Client: One glutamate stands out on our target, a DUF2513 domain-containing protein from Chloroflexota: it sits on a helix with arginines close by. The binder is a nanobody. Here are both sequences, each numbered sequentially from its first residue.
Target: MKRYMALILEILRFTERQCGDEHMIQPPEIDGYTPRQVHYHVGLCGEAGYLHVQASSKRGEFFIQSLTWQGHEELDKHRNGARS
Starting nanobody: QVQLVESGGGLVQPGGSLRLSCAASGSISDLYLMGWYRQAPGKQRELVAHIFINGETNYADSVKGRFTISRDNAKNTVYLQMNSLKPEDTAVYYCNERELGLPRTPGGLPSEYQSWGQGTQVTVSS

Here is the predicted structure of the unmutated complex.
Amino acid sequence: MKRYMALILEILRFTERQCGDEHMIQPPEIDGYTPRQVHYHVGLCGEAGYLHVQASSKRGEFFIQSLTWQGHEELDKHRNGARS
Amino acid sequence: QVQLVESGGGLVQPGGSLRLSCAASGSISDLYLMGWYRQAPGKQRELVAHIFINGETNYADSVKGRFTISRDNAKNTVYLQMNSLKPEDTAVYYCNERELGLPRTPGGLPSEYQSWGQGTQVTVSS
């Protein structure tokens, strides 16, 4: 399954938008990607240290817990790397 | 604050080609995604293609191998090259720019987190 950097950032930014206390966040549906692609990339975010994730009882599916320090830094690269 | 200006639509025969352009003006962060949607009469607006600032692209299955999206980051302009056009490609094509991290909903994406162009008609007919 191909890694899309845009989908990584979609998942990180979605997690950052979540308000309130840490909890079990269901991964979103994102236009242009299948649910299987989204869950695969949530897993990659966990492996990269960008998210705290929890595997669900269903294989290859995850819940999102929180954005890590490294996950914040990855998002900030794209805020501070102003284009043109 | 972002304004999108579309061009390049028109009437073309089956098998023909068109190139759409969308120029974005105003301040845009790297956490925005640009792309093309289309809407045929009586149908829901659907994603055609999108492109991220790093050059990553994604396409609807119905256009893969026929359409190519590209981006000129210096001009903040996105292009859609449409080849091997078919009657089913007939639609109004909209340039879109949206924030990353917005979940898809049954009603579409929230209007406050995206911008749309005015739409350009593409008609494929003999």
């Amino acid at each position: 399954m191909k890694r899309y950097m845009a989908l990584i950032l979609e998942i990180l930014r979605f997690t950052e938008r979540q308000c309130g206390d840490e909890h079990m966040i269901q991964p979103p549906e994102i236009d242009g990607y299948t649910p299987r692609q989204v869950h695969y990339h949530v897993g990659l975010c966990g492996e990269a240290g960008y998210l705290h994730v929890q595997a669900s009882s269903k294989r290859g599916e995850f819940f999102i817990q929180s954005l890590t320090w490294q996950g914040h830094e990855e998002l900030d690269k794209h805020r501070n790397g102003a284009r043109s | 604050q972002v304004q999108l200006v579309e061009s390049g639509g028109g009437l073309v025969q089956p098998g023909g080609s068109l190139r759409l352009s969308c120029a974005a003006s105003g301040s845009i962060s790297d956490l925005y995604l640009m792309g093309w949607y289309r809407q045929a009469p009586g149908k829901q607006r659907e994603l055609v293609a999108h492109i991220f600032i790093n050059g990553e692209t994604n396409y609807a299955d119905s256009v893969k191998g026929r359409f190519t999206i590209s981006r000129d980051n210096a001009k903040n302009t996105v292009y859609l090259q449409m080849n091997s056009l078919k009657p089913e490609d007939t639609a109004v094509y909209y340039c879109n720019e949206r924030e990353l991290g917005l979940p898809r909903t049954p009603g579409g994406l929230p209007s406050e987190y995206q911008s749309w162009g005015q739409g350009t008609q593409v008609t494929v007919s003999s």
How does the starting design meet that glutamate?

Consultant: It is the target's Glu10, and the binder's Arg98, in CDR3, forms a salt bridge with it. Next door in CDR3, Leu100 lies against target Leu9 and Glu10, while Glu99 pairs with target Arg17. From CDR2, Phe52 covers target Ala6 and Leu9, and His50 meets target Tyr33. Leu31, in CDR1, reaches target Leu75, His78 and Arg79. All of this is computed, not measured: the poses are modelled, and each change in binding reflects how a structure prediction model rates that variant's interface.

Client: Take the starting design as the reference. The first candidate has glutamine in place of Ser29, isoleucine in place of Leu31 and leucine in place of Phe52. What happens?

Consultant: In the reference, Ser29 only grazes target Arg83, Leu31 sits on Leu75, His78 and Arg79, and Phe52 covers Ala6 and Leu9. The candidate is a far poorer predicted binder, so the reference stays. The model settles on no reliable placement, so new contacts can't be read. Losing the aromatic bulk of Phe52 is a likely contributor, though the three substitutions can't be separated.

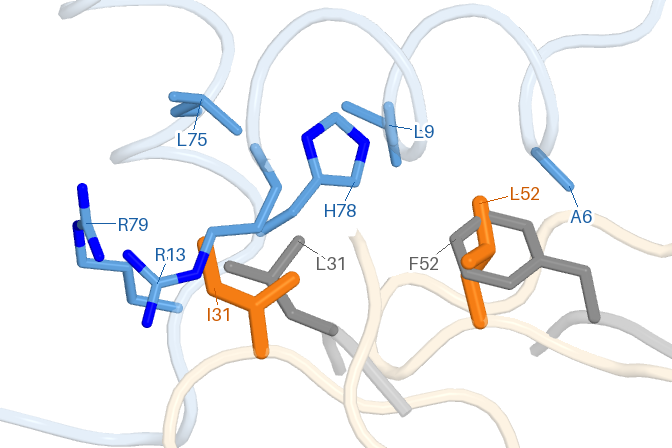
Isoleucine in place of Leu31 and leucine in place of Phe52, with old side chains gray, new ones orange and target residues, including Ala6, Leu9 and His78, blue. These views use one predicted model apiece and draw its polar contacts as dashes; the text follows the consensus of the predictions, so the two can differ.

Client: Next, two substitutions in CDR2: valine in place of Ile53 and alanine in place of Asn58.

Consultant: Ile53 rests on target Arg83, and the side chain of Asn58 hydrogen-bonds to the backbone of target Gly32. This pair is predicted to weaken binding, plainly but not drastically, and is dropped. Val53 now has only slight contact with target His78 and Asn80, and Ala58 with Tyr33. Elsewhere, Asp30 gains a backbone-to-backbone hydrogen bond with Asn80 and Phe52 reaches Glu10, but Phe52 leaves Leu9, Leu31 leaves Leu75, and Ile28 loses its backbone hydrogen bond to Arg83. The smaller side chains may simply cover less of the target.

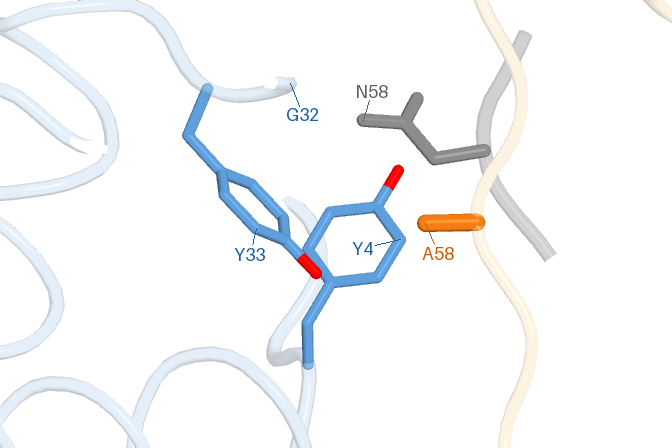
Alanine in place of Asn58, near target Tyr4, Gly32 and Tyr33.

Client: Now methionine in place of Asp30, with aspartate in place of Leu100.

Consultant: Asp30 lies against target His78. Leu100 touches Leu9 and Glu10, and its backbone hydrogen-bonds to Arg17. The prediction is a large loss, with no dependable pose to inspect, and the reference holds. A likely factor is charge: aspartate at 100 would bring a negative group close to the target's Glu10. The part played by Met30 stays unknown.

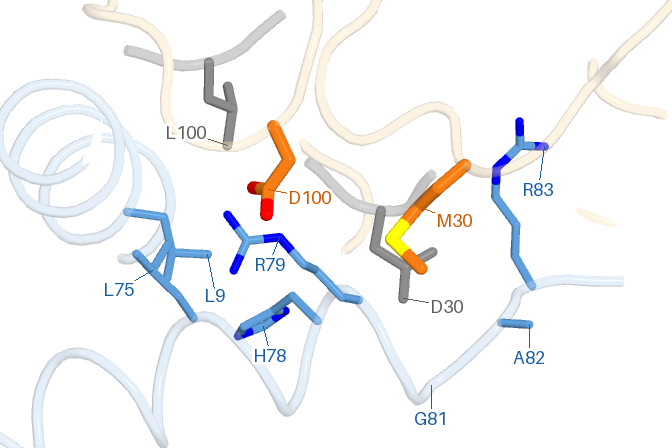
Methionine in place of Asp30 and aspartate in place of Leu100, with the variant laid onto the earlier design's pose, near target Leu9, Leu75 and His78.

Client: What about glycine in place of Asp30, isoleucine in place of Leu33 and serine in place of Thr57?

Consultant: Apart from Asp30 on target His78, these are light contacts: Leu33 grazes Glu10 and Thr57 grazes Tyr4. Together they give a predicted gain, and this candidate becomes the reference. Gly30 keeps a slight touch on His78 and Asn80, Ile33 brushes Ala6, and Ser57 stays near Tyr4. Ile28 loses its backbone hydrogen bond to Arg83. Nothing in these contacts explains the improvement.

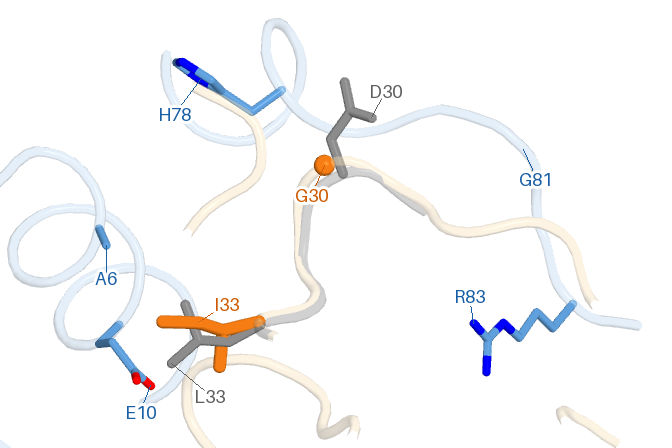
Glycine in place of Asp30 and isoleucine in place of Leu33, near target Ala6, Glu10 and His78.

Client: From that new reference, try glycine in place of Asn58 and isoleucine in place of Pro103.

Consultant: Asn58 still bonds through its side chain to the backbone of target Gly32, and Pro103, in CDR3, lightly touches Arg17. The candidate is predicted to bind much more weakly and is set aside. Its pose is too uncertain to show new contacts. Glycine has no side chain to replace the bond Asn58 makes, but whether that or Ile103 does the damage is open.

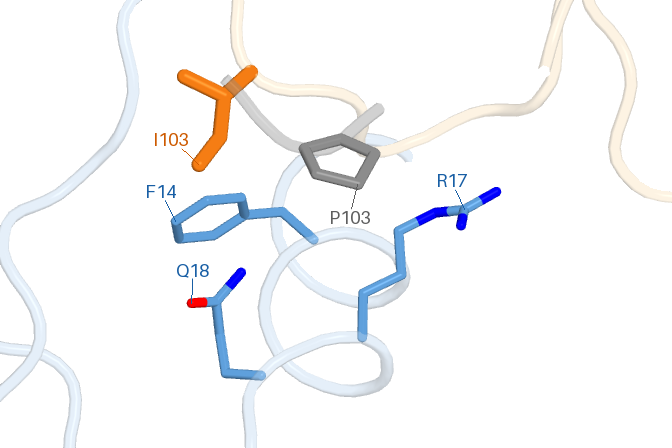
Isoleucine in place of Pro103, near target Phe14, Arg17 and Gln18.

Client: Three neighbours in CDR3 next: asparagine in place of Arg98, glutamate in place of Leu100 and aspartate in place of Gly101.

Consultant: These sit right over the target's helix. Arg98 holds the salt bridge with Glu10, Leu100 lies on Leu9 and Glu10 with a backbone hydrogen bond to Arg17, and the backbone of Gly101 bonds to Glu10 and Arg17. Binding is predicted to fall sharply, the placement becomes unreliable, and the reference is unchanged. The set removes a positive charge facing Glu10 and adds two negative ones nearby, which probably repels.

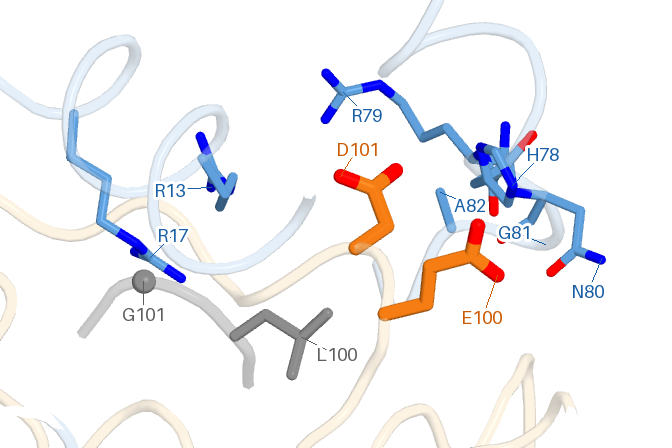
Glutamate in place of Leu100 and aspartate in place of Gly101, with the variant laid onto the earlier design's pose, near target Arg13, Arg17 and His78.

Client: Does proline in place of Phe52 work, together with glutamine in place of Gly101?

Consultant: Phe52 is the ring over target Ala6 and Leu9; Gly101 offers backbone hydrogen bonds to Glu10 and Arg17. This candidate is a much poorer predicted binder and goes no further. No trustworthy pose emerges. Proline is smaller than phenylalanine and not aromatic, so it probably covers that nonpolar patch less well, though Gln101 may share the blame.

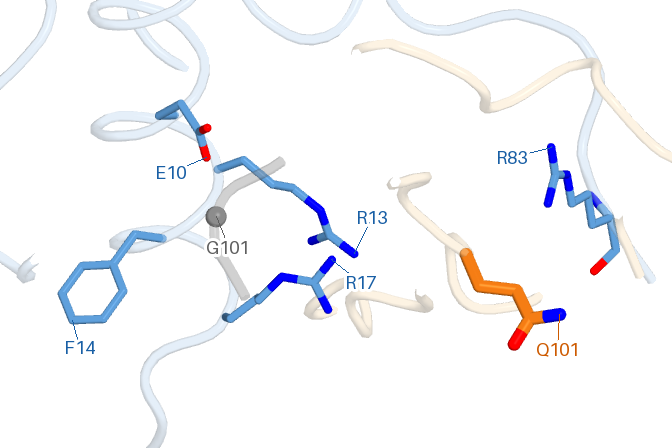
Glutamine in place of Gly101, with the variant laid onto the earlier design's pose, near target Glu10, Arg13 and Arg17.

Client: A gentler-looking pair: glutamine in place of Ser27 and valine in place of Leu100.

Consultant: Ser27 grazes target Arg83, and Leu100 has its usual place on Leu9 and Glu10, bonded through its backbone to Arg17. The outcome is a plain predicted loss, so the reference remains. Val100 keeps those contacts and adds Arg13, while Gln27 finds no lasting partner. The visible cost is elsewhere: the binder's Glu97 loses its salt bridge with Arg83, and that lost charge pairing may explain the drop.

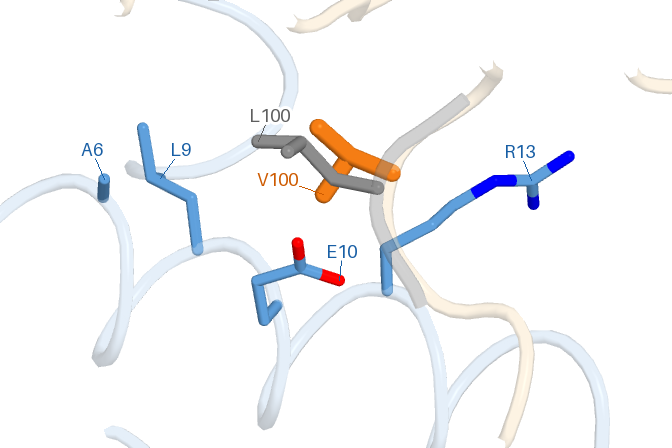
Valine in place of Leu100, near target Ala6, Leu9, Glu10 and Arg13.

Client: Back to CDR1, with leucine in place of Ser29 and asparagine in place of Gly30.

Consultant: Both old residues touch the target lightly, Ser29 at Gly81 and Gly30 at His78 and Asn80. Even so, the prediction is a large loss, and the pair is not kept. Leu29 makes no steady contact and Asn30 just meets Asn80. Tyr32 moves onto His78 and Arg79 and its side chain bonds to the backbone of Asn80, while Leu31 loses His78 and Arg79. Losing Leu31's nonpolar contact there may cost more than Tyr32 returns.

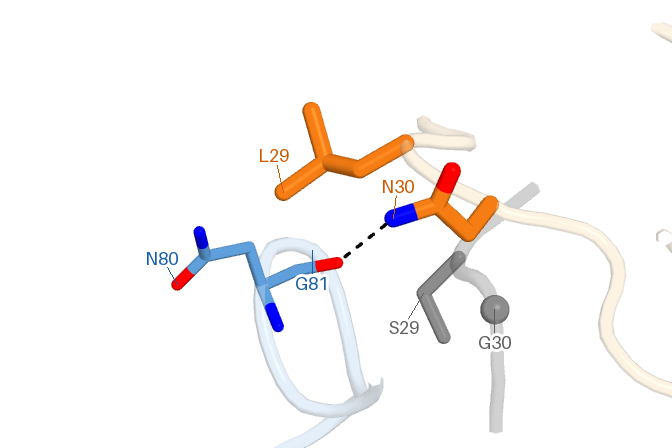
Leucine in place of Ser29 and asparagine in place of Gly30, with the old binder laid onto the new pose, near target Asn80 and Gly81.

Client: Then aspartate in place of Ser29, lysine in place of Phe52 and leucine in place of Arg104.

Consultant: Ser29 grazes target Gly81, Phe52 covers Ala6 and Leu9, and Arg104, late in CDR3, lies against Glu29. Predicted binding drops heavily, and the reference stands. The model can't place this variant with confidence. Lysine puts a charge where the target offers nonpolar Ala6 and Leu9, a probable part of the problem, but the trio doesn't isolate it.

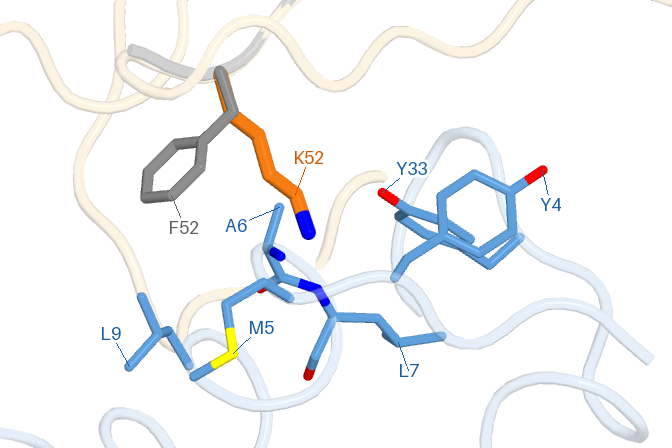
Lysine in place of Phe52, with the variant laid onto the earlier design's pose, near target Met5, Ala6 and Leu9.

Client: How about glycine in place of Ile28, isoleucine in place of Leu100 and asparagine in place of Leu102?

Consultant: Ile28 brushes target Arg83, Leu100 has its familiar contacts with Leu9, Glu10 and Arg17, and Leu102 lightly touches Phe14 and Arg17. The candidate is predicted to be far weaker and is rejected. Gly28 still grazes Arg83. Ile100 rests on Leu9, Glu10 and Arg13 but loses the backbone bond to Arg17, while Asn102 gains a hydrogen bond to Arg17. One polar contact may not repay the nonpolar surface given up.

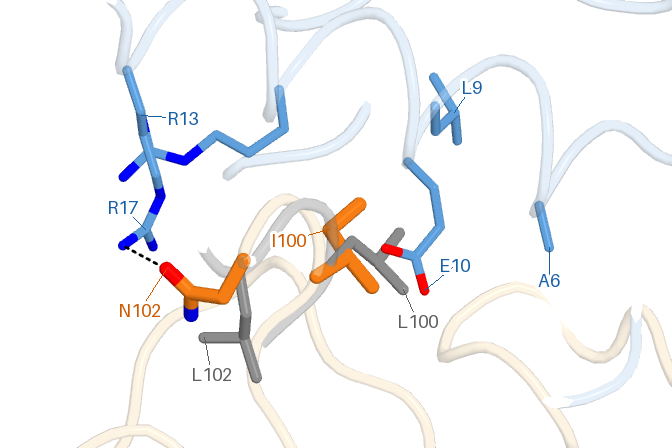
Isoleucine in place of Leu100 and asparagine in place of Leu102, near target Leu9, Glu10 and Arg17.

Client: Consider arginine in place of His50 and threonine in place of Glu97.

Consultant: His50 lies against target Tyr33 and hydrogen-bonds to it, and Glu97 forms a salt bridge with Arg83. Together the two substitutions bring a severe predicted loss, and the reference is retained. No firm pose is available. Threonine carries no charge to pair with Arg83, which may account for part of the loss; the effect of Arg50 can't be told apart.

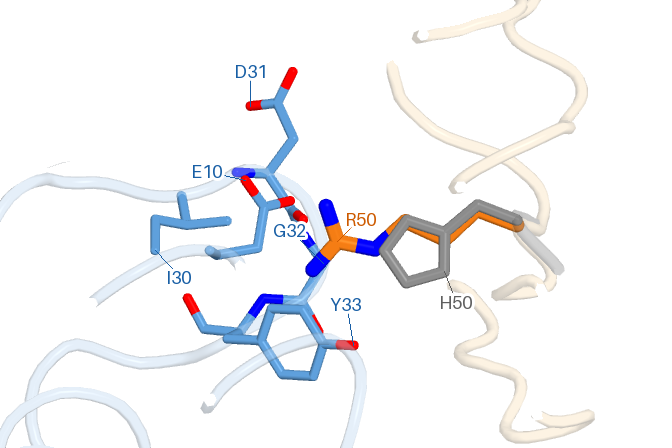
Arginine in place of His50, with the variant laid onto the earlier design's pose, near target Glu10, Asp31 and Tyr33.

Client: Alanine in place of Asn58 returns, now with leucine in place of Ile28 and glycine in place of Gln114. Is the company different enough to matter?

Consultant: Asn58 has its side-chain bond to the backbone of target Gly32, Ile28 grazes Arg83, and Gln114 has no steady contact. This time the candidate is a better predicted binder and becomes the reference. Leu28 still grazes Arg83, Ala58 only touches Gly32, and Gly114 contacts nothing. The contacts don't explain the gain, but they do suggest that the Asn58 hydrogen bond is dispensable in this setting.

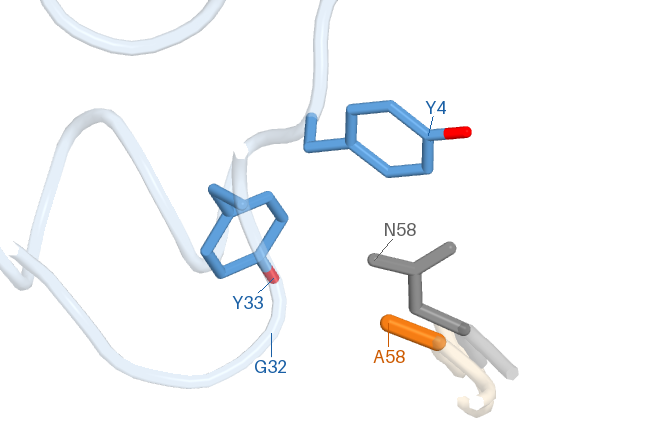
Alanine in place of Asn58, near target Tyr4, Gly32 and Tyr33.

Client: On this reference, put lysine in place of His50, tyrosine in place of Arg98 and asparagine in place of Leu109.

Consultant: His50 is the partner of target Tyr33, Arg98 the salt-bridge partner of Glu10, and Leu109 lightly touches Asp31. The set is predicted to weaken binding greatly, so it is discarded. Lys50 does form a salt bridge with Glu10 and a hydrogen bond to the backbone of Asp31; Tyr98 hydrogen-bonds to Glu10, Ala58 settles on Tyr33, and Asn109 finds nothing steady. But Leu100 and Gly101 lose backbone bonds to Arg17 and Glu10, and Pro103 leaves Phe14. The new charge pairing apparently doesn't offset those losses.

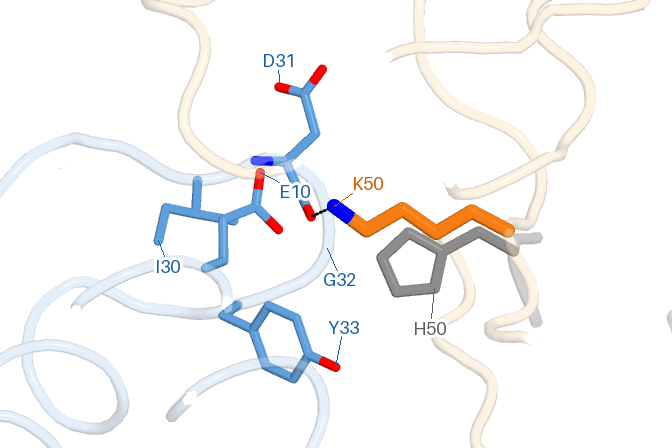
Lysine in place of His50, near target Glu10, Asp31 and Tyr33.

Client: Could larger rings help? Tyrosine in place of Gly30 and of Ile53, plus threonine in place of Leu31.

Consultant: Gly30 grazes target Arg79, Leu31 lies on His78 and Arg79, and Ile53 has no steady contact. The result is a large predicted loss, and nothing is carried forward. Tyr53 gains a hydrogen bond to His78, but Tyr30 and Thr31 hold no lasting contact. Threonine is smaller and more polar than leucine, a plausible reason for that lost contact.

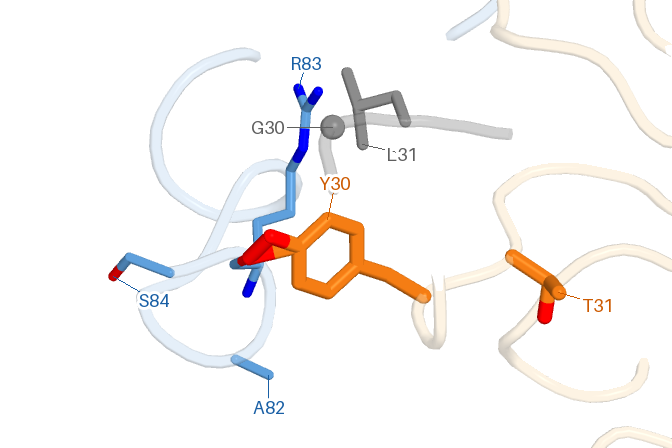
Tyrosine in place of Gly30 and threonine in place of Leu31, with the old binder laid onto the new pose, near target Ala82, Arg83 and Ser84.

Client: Now isoleucine in place of Leu28, valine in place of Ile53 and phenylalanine in place of Leu100.

Consultant: Leu28 skims target Arg83, Ile53 touches nothing steadily, and Leu100 rests on Leu9, Glu10 and Arg13 with its backbone bond to Arg17. The candidate is a far poorer predicted binder, and the reference survives. The pose is not reliable enough to list contacts. Phenylalanine is bulkier than leucine and may not fit here, though the other two changes remain possible contributors.

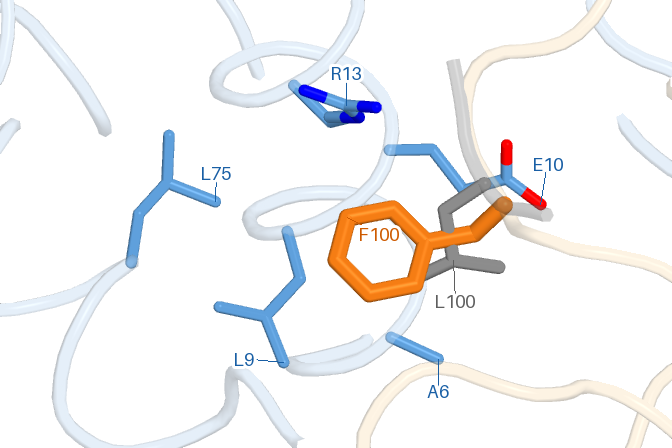
Phenylalanine in place of Leu100, near target Leu9, Glu10, Arg13 and Leu75.

Client: And serine in place of Gly30, with proline in place of Leu100?

Consultant: Gly30 has its slight touch on target Arg79, and Leu100 its contacts with Leu9, Glu10, Arg13 and Arg17. Binding is again predicted to weaken by a large margin, so the pair is left out. Ser30 shifts to light contact with Gly81 and Ala82. Pro100 keeps Glu10, Arg13 and the backbone bond to Arg17, but not Leu9. Ala58 gains Tyr33, whereas His50 loses it entirely and Leu31 loses Arg79. Reduced nonpolar contact at Leu9 is one likely cost.

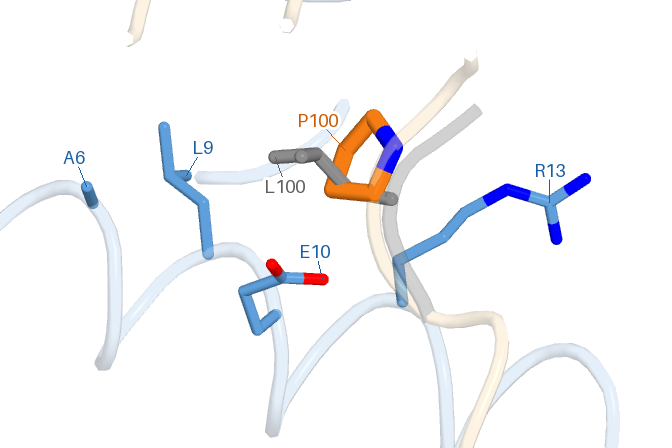
Proline in place of Leu100, near target Ala6, Leu9, Glu10 and Arg13.

Client: Next, arginine in place of Leu28, tyrosine in place of Gly30 and isoleucine in place of Phe52.

Consultant: Leu28 and Gly30 lightly touch target Arg83 and Arg79, while Phe52 covers Ala6 and Leu9. A steep predicted loss follows, without a dependable pose, and the reference doesn't move. Arg28 would place a positive charge near Arg83, so repulsion is a reasonable suspect, alongside the loss of the Phe52 ring.

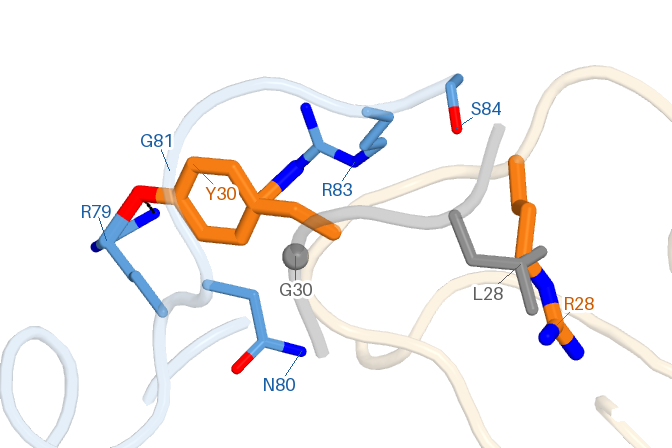
Arginine in place of Leu28 and tyrosine in place of Gly30, near target Arg79, Gly81 and Arg83.

Client: Then isoleucine in place of Leu102 and valine in place of Leu109.

Consultant: Leu102 lies against target Arg17, and Leu109 grazes Asp31. The pair is predicted to strengthen binding, and it becomes the reference. Ile102 has slight contact with the target's Glu10, Arg17 and Ile30, Val109 has no steady partner, and Leu100 loses its backbone bond to Arg17. Those contacts look no richer than before, so the gain is unexplained.

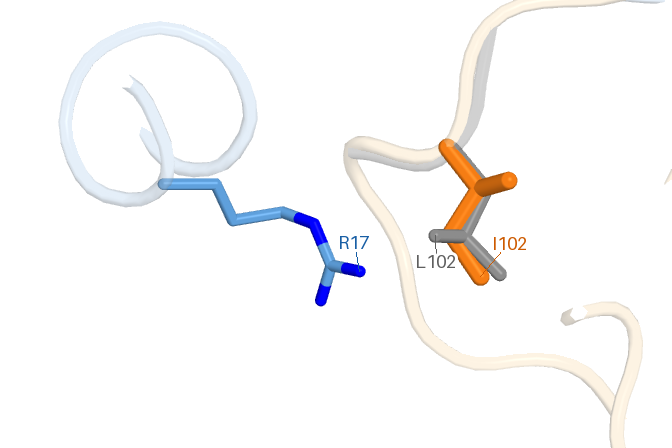
Isoleucine in place of Leu102, near target Arg17.

Client: So which design stands as the overall best?

Consultant: That last candidate, which is a far better predicted binder than the starting design. It carries eight substitutions: Leu28, Gly30, Ile33, Ser57, Ala58, Ile102, Val109 and Gly114.
Best design: QVQLVESGGGLVQPGGSLRLSCAASGSLSGLYIMGWYRQAPGKQRELVAHIFINGESAYADSVKGRFTISRDNAKNTVYLQMNSLKPEDTAVYYCNERELGIPRTPGGVPSEYGSWGQGTQVTVSS

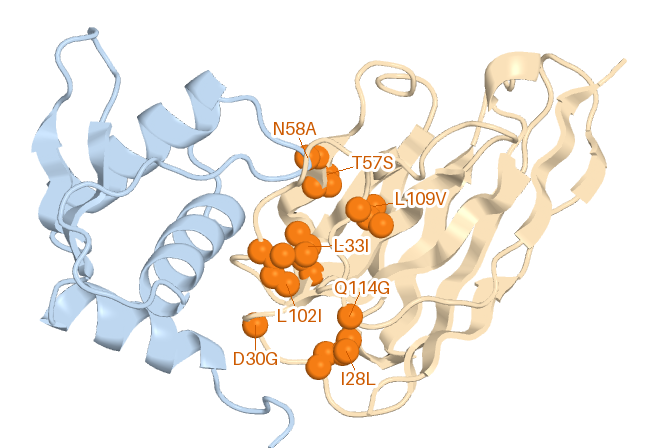
The whole final complex, with the target pale blue, the binder pale orange, and the side chains that differ from the start shown as orange spheres.

Client: What, then, does this target want from a binder?

Consultant: Every candidate combines substitutions, so these are leanings in the predictions, not proofs. Over target Ala6 and Leu9, they favor a large aromatic side chain: leucine, proline, lysine and isoleucine at Phe52 all appear in heavy losses. Beside it, Leu100 suits Leu9 and Glu10. Its six replacements, whether acidic, smaller, bulkier or merely reshaped, all sit in losing candidates, with valine in the mildest loss.

Charge should complement the target. Arg98 faces Glu10, Glu99 pairs with Arg13 and Arg17, and Glu97 pairs with Arg83. Glu99 is never varied, but candidates replacing Arg98 or Glu97 lose heavily. Avoid extra acids near Glu10 and, more tentatively, a positive charge near Arg83.

At Tyr33, the predictions favor keeping His50 over arginine or lysine. Leu31 should stay a nonpolar leucine against Leu75, His78 and Arg79, since isoleucine and threonine both occur in large losses. Gly101, Pro103 and Arg104 also look best left alone, on thinner evidence.

The edges tolerate more. Gly30 is in the best design, while asparagine, serine and tyrosine there come with large losses. Position 58 accepts alanine in one setting, but glycine appears in a failure. Position 102 takes isoleucine, whereas asparagine sits in a losing set. Overall, the predictions favor holding the aromatic, nonpolar and charge-paired core, and exploring small changes around it.